Changing a nanobody against a Methylobacterium oryzae protein

A proline, followed by an alanine and two glycines, marked the site on this target, a protein of unassigned function from Methylobacterium oryzae, or possibly one domain of it. Its loop lay between helices bearing glutamates, with arginines nearby. Binding was never measured, and every structure and outcome here came from computational prediction.

Target: MEFWDRVMQEIFEIIPAGGALTPAEILPELRGVTIRGATLHKEPLNLATLKKKMDVRVSHNRYFEPRDEGRYARKVG

Starting nanobody, 118 residues, numbered sequentially: QVQLQESGGGLVQAGGSLRLSCAGSGRTFGIISMAWFRQAPGKEREFVSSIFAKSGLAVYRDSVKGRFTIARDNAANAVYLQMNSLKPEDTAVYYCAAKKRLKKDYYWGQGTQVTVSS

At the start, the binder's framework Phe47 lay against target Pro16, Gly18 and Gly19. CDR2 covered target Ile14, Leu21 and the region around Glu29, while CDR3 reached Glu10, Glu13, Ala17 and Arg31. All changes were in the binder, each made on the best design so far and compared with it.

The first mutant, S55T in CDR2, was superior by the score and was kept. Serine and threonine both hydrogen-bonded to target Glu29, and binder Val59 lost its contact with target Leu21. The added methyl group may have helped fill the space beside the glutamate while preserving the hydroxyl.

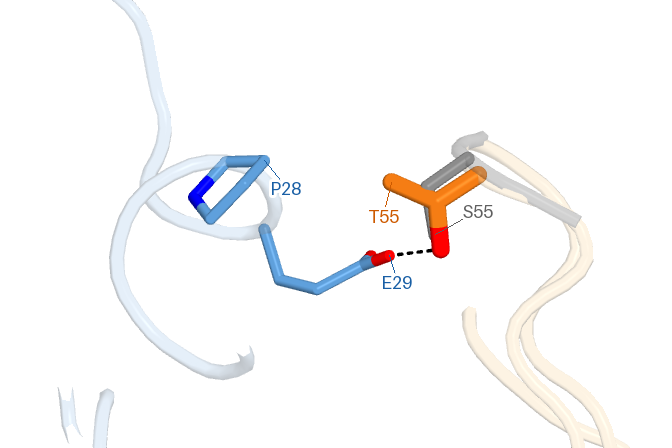
S55T beside target Pro28 and Glu29, with the old side chain gray, the new one orange and target residues blue. Only one of the repeated predictions is pictured each time, with dashes for its possible hydrogen bonds; the text counts only contacts that most of the models share.

I32W in CDR1 with L102Y in CDR3 gave an inferior score. Ile32 had rested on target Ile14, whereas tryptophan found no lasting partner. Tyr102 lay against target Arg31, where leucine had only grazed Glu13. Binder Lys104 gained a salt bridge to Glu13, but Arg101 lost its own to Glu10. Either larger ring could have been responsible.

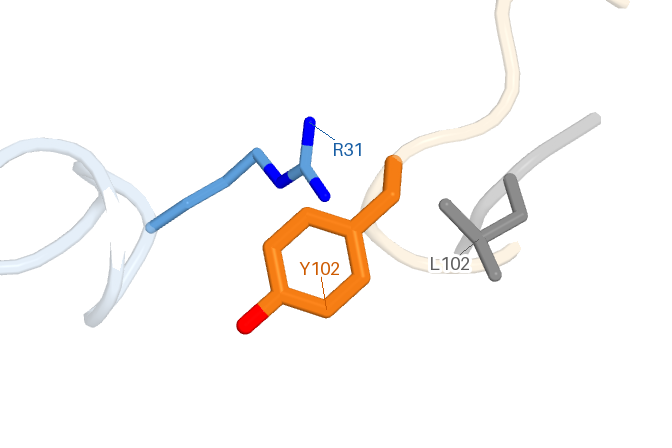
L102Y near target Arg31, with the old binder laid onto the new pose.

By the score, F52R in CDR2 with K104A in CDR3 was far inferior. The mutant could not be placed reliably on the target. Phe52 had sat among target Ile14, Pro16, Leu21 and Glu29, while Lys104 had hardly reached Glu13. A charge in that largely greasy patch was the likelier problem, though the changes were not separated.

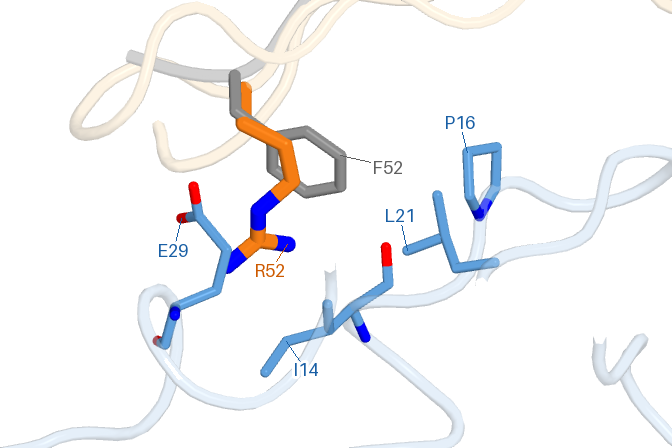
F52R laid onto the earlier design's pose, with target Ile14, Pro16, Leu21 and Glu29.

F52Y proved superior and joined S55T in the best design so far. Tyrosine stayed against target Ile14 and Glu29 and added a hydrogen bond to the Ile14 backbone. It gave up Pro16 and Leu21, although binder Val59 returned to Leu21. The patch seemed to suit an aromatic ring whose polar tip could satisfy the target's main chain.

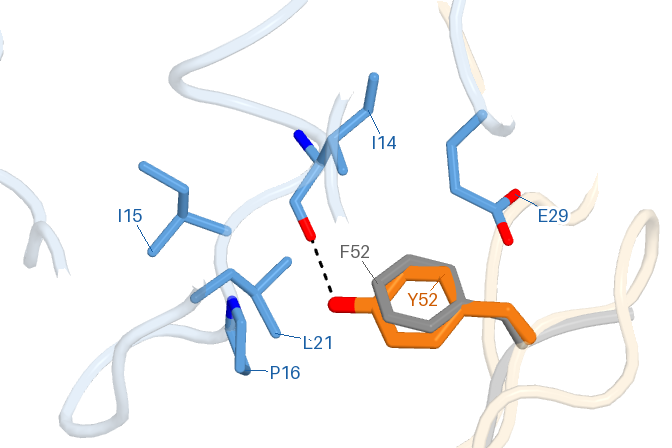
F52Y among target Ile14, Ile15, Pro16, Leu21 and Glu29.

With K99H in CDR3, the score was inferior. Lysine had leaned on target Glu13, uncomfortably near the like charge of Arg74. Histidine kept the Glu13 contact, bonded to its backbone and removed that charge pairing. These apparent gains left the result unexplained.

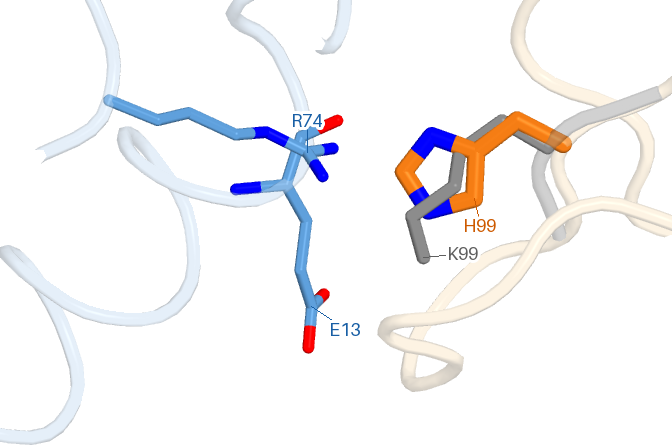
K99H with target Glu13 and Arg74.

S50T in CDR2 and Y106W in CDR3 together scored as far inferior. Threonine settled against target Pro16, which serine had only brushed. Tyr106 had lain on target Ala17 and hydrogen-bonded to its backbone, but tryptophan held no stable contact. Binder Thr55 also stopped packing against Glu29. The lost loop contact looked the more costly, but this pair could not establish that.

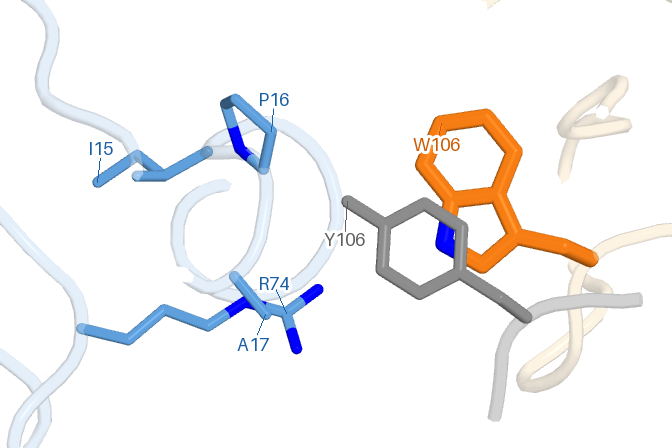
Y106W near target Ile15, Pro16, Ala17 and Arg74.

Y106F, too, was far inferior by the score. Removing only the hydroxyl cost both the hydrogen bond and the packing at target Ala17, and binder Thr55 and Lys99 slipped from Pro28 and Glu13. The hydroxyl probably held the ring against the loop, where small side chains leave the backbone accessible.

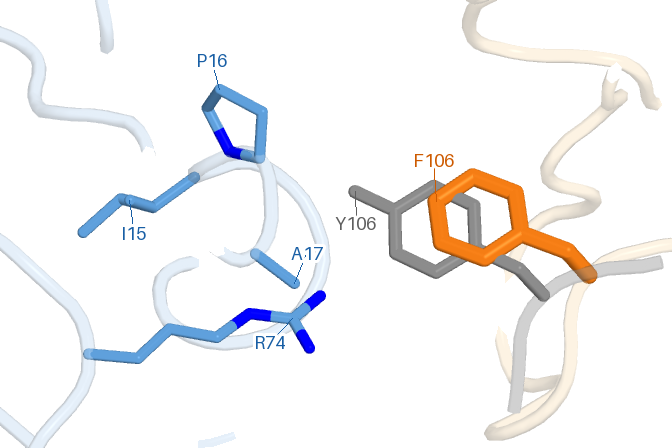
Y106F near target Ile15, Pro16, Ala17 and Arg74.

The score for S50K was far inferior. Serine had sat at the edge of target Pro16, and with lysine no dependable arrangement of the complex emerged. A long, charged side chain may have lacked room so close to the proline.

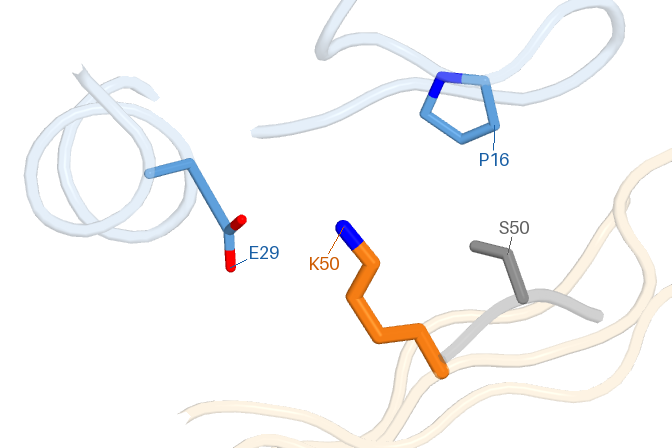
S50K with target Pro16 and Glu29.

Y106W on its own came out far inferior. Tryptophan again lost tyrosine's hold on target Ala17, and binder Lys99 left Glu13. This change was thus enough to do the damage without S50T. The indole can donate a hydrogen bond, but presumably not from the position a tyrosine hydroxyl reaches.

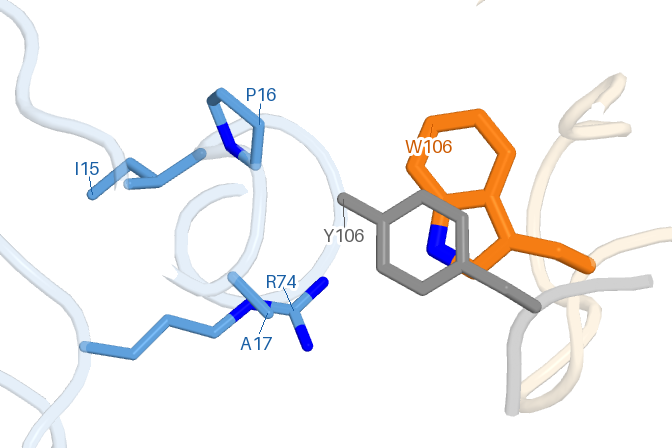
Y106W alone, with target Ile15, Pro16, Ala17 and Arg74.

Y106V likewise received a far inferior score. Valine, short and nonpolar, kept none of tyrosine's contact with target Ala17. Binder Lys99 gained a salt bridge to Glu13 and Arg101 a hydrogen bond to the Glu29 backbone, but these evidently did not compensate.

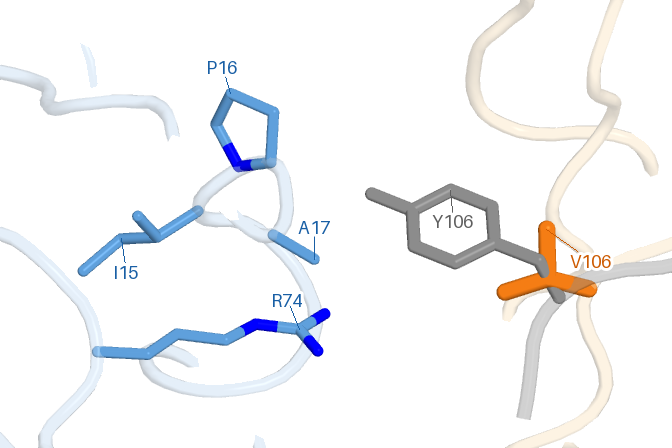
Y106V near target Ile15, Pro16, Ala17 and Arg74.

K99R was far inferior by the score. Arginine packed against target Glu13 as lysine had and added a bond to its backbone, but remained close to Arg74. A bulkier positive group may have been awkward there, although charge alone could not account for the earlier histidine result.

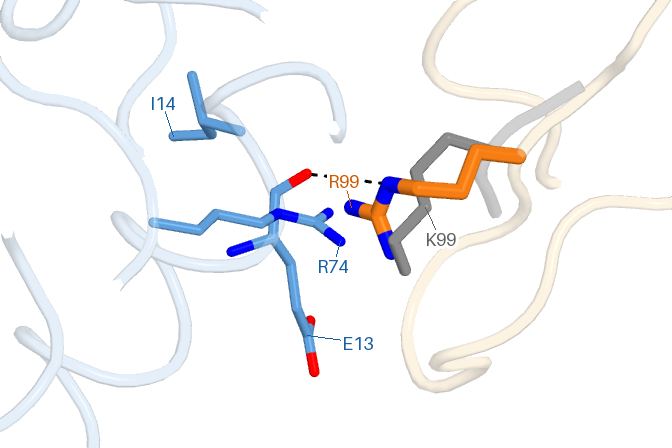
K99R with target Glu13, Ile14 and Arg74.

Combining K54Y in CDR2 with R101Q in CDR3 made the design inferior. Lys54 had hydrogen-bonded to the backbones of target Pro28 and Leu30 and lain against Glu29, while tyrosine merely skimmed Pro28 and Glu29. Gln101 kept arginine's packing on target Arg31 without the like charge. Lysine's amino group suits the free carbonyls at a helix end, so its loss may have outweighed that relief, but neither change was tested alone.

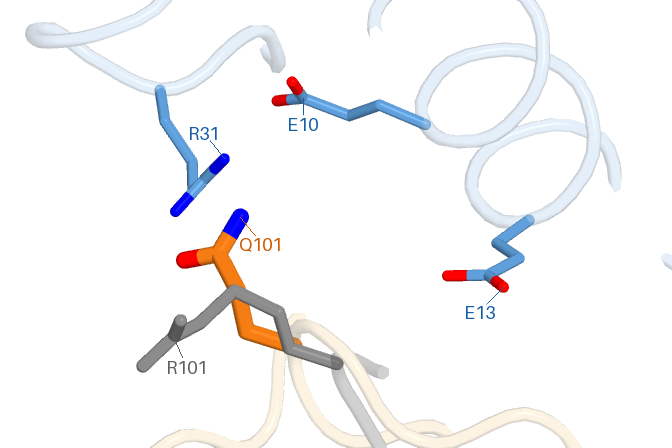
R101Q with target Glu10, Glu13 and Arg31.

L102I left the score essentially unchanged and was not kept. In the best design so far, Leu102 made a backbone hydrogen bond with target Glu13, and isoleucine had no persistent contact. New bonds from binder Lys99 to Glu13 and Arg101 to the Glu29 backbone may have balanced the loss.

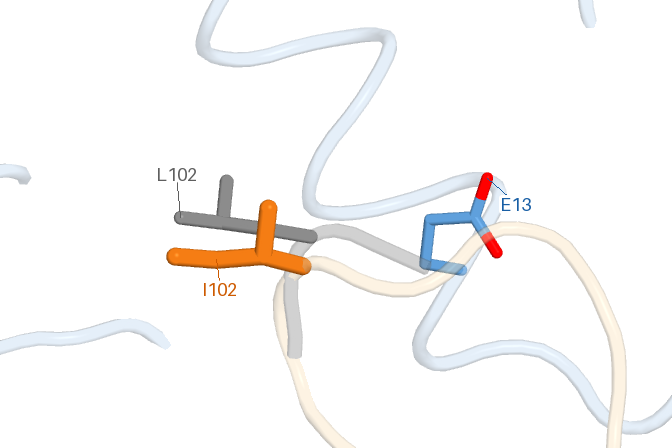
L102I beside target Glu13.

K99N with L102G was superior by the score, and both changes were carried forward. Asparagine traded lysine's packing on target Glu13 for a bond to its backbone and removed the positive charge near Arg74. Glycine preserved leucine's backbone bond to Glu13, and binder Ile32 now packed there too. Histidine and arginine at position 99 had also bonded to that backbone, so the bond alone was no explanation. Smaller residues may have let CDR3 settle better, but the credit belonged to the pair.

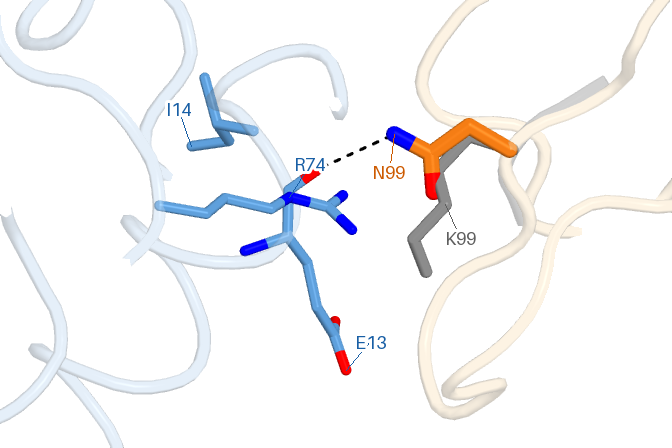
K99N with target Glu13, Ile14 and Arg74.

V59D in CDR2 with Y106R yielded a far inferior score. Valine had covered target Leu21 and tyrosine had held Ala17, but the mutant had no trustworthy placement. It put an acid beside a leucine and a positive charge near target Arg74, and either could have been disruptive.

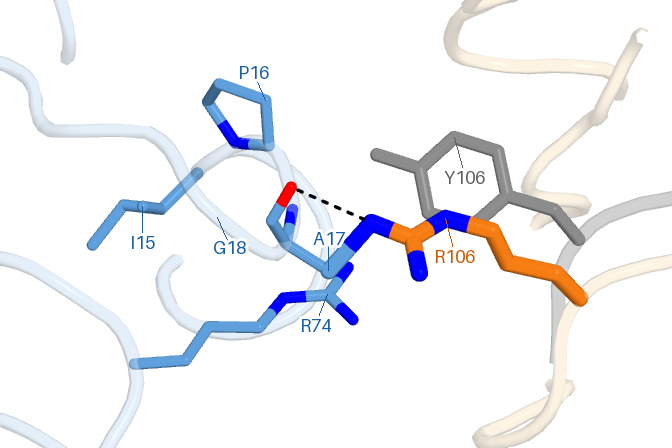
Y106R with target Ile15, Pro16, Ala17, Gly18 and Arg74.

The mutant carrying G102F and Y106W scored as far inferior. Phenylalanine lay on target Arg31 in place of glycine's backbone bond to Glu13. Tryptophan left Ala17 and only grazed Arg74, and binder framework Phe37 also lost Ala17. Given what Y106W had done alone, the share due to G102F was unclear.

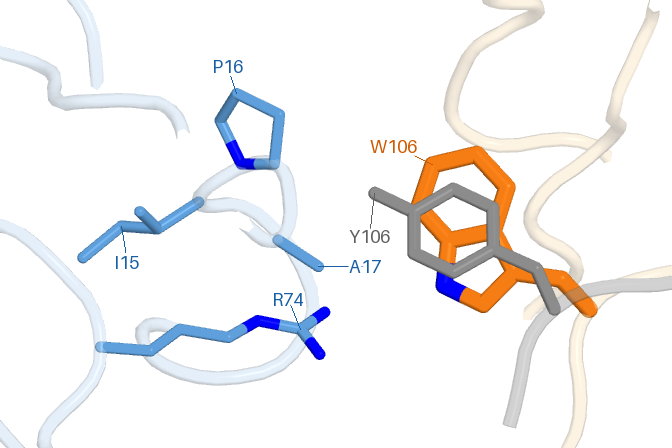
Y106W, from the mutant with G102F, near target Ile15, Pro16, Ala17 and Arg74.

Y106V, now on the design with Asn99 and Gly102, was again far inferior. Valine made only glancing contact with target Ala17 and Arg74 and lacked tyrosine's hydrogen bond. The altered CDR3 apparently depended on the tyrosine as the earlier one had.

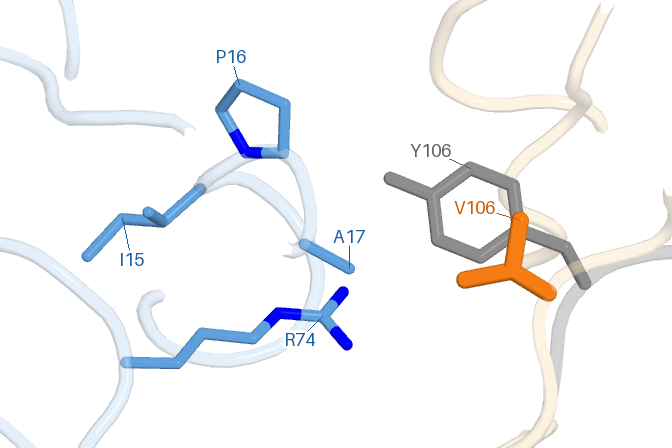
Y106V in the Asn99 and Gly102 design, with target Ile15, Pro16, Ala17 and Arg74.

The overall best design carried F52Y, S55T, K99N and L102G. It was far superior to the start by the score, and its interface was predicted with confidence.

Final nanobody: QVQLQESGGGLVQAGGSLRLSCAGSGRTFGIISMAWFRQAPGKEREFVSSIYAKTGLAVYRDSVKGRFTIARDNAANAVYLQMNSLKPEDTAVYYCAANKRGKKDYYWGQGTQVTVSS

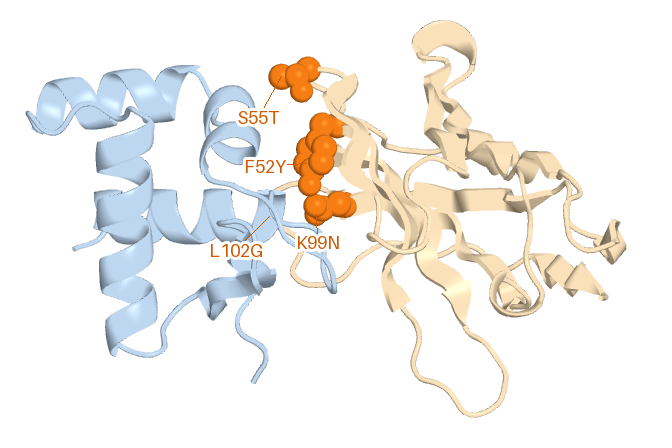
The whole final complex, with the target pale blue, the binder pale orange and side chains that differ from the start as orange spheres.

Taken together, the predictions favored a binder that combined close packing with hydrogen bonds to this target's backbone. They most clearly favored Tyr106 against target Ala17, along with Tyr52 at Ile14 and Thr55 at Glu29. Small, neutral Asn99 and Gly102 were preferred as a pair beside Glu13. The modelled interface also retained binder Lys54 at the Pro28 and Leu30 backbones, nonpolar Ile32, Phe37, Phe47 and Val59 over the stretch from Ile14 to Leu21, and salt bridges from Asp62 to target Arg71 and Arg101 to target Glu10, though none of these was tested singly.

The predictions argued against replacing Tyr106, even with another aromatic residue, and against lysine at position 50 or histidine or arginine at 99. Less certainly, since they came in pairs, they disfavored charges at 52 and 59 and large rings at 32, 54 and 102.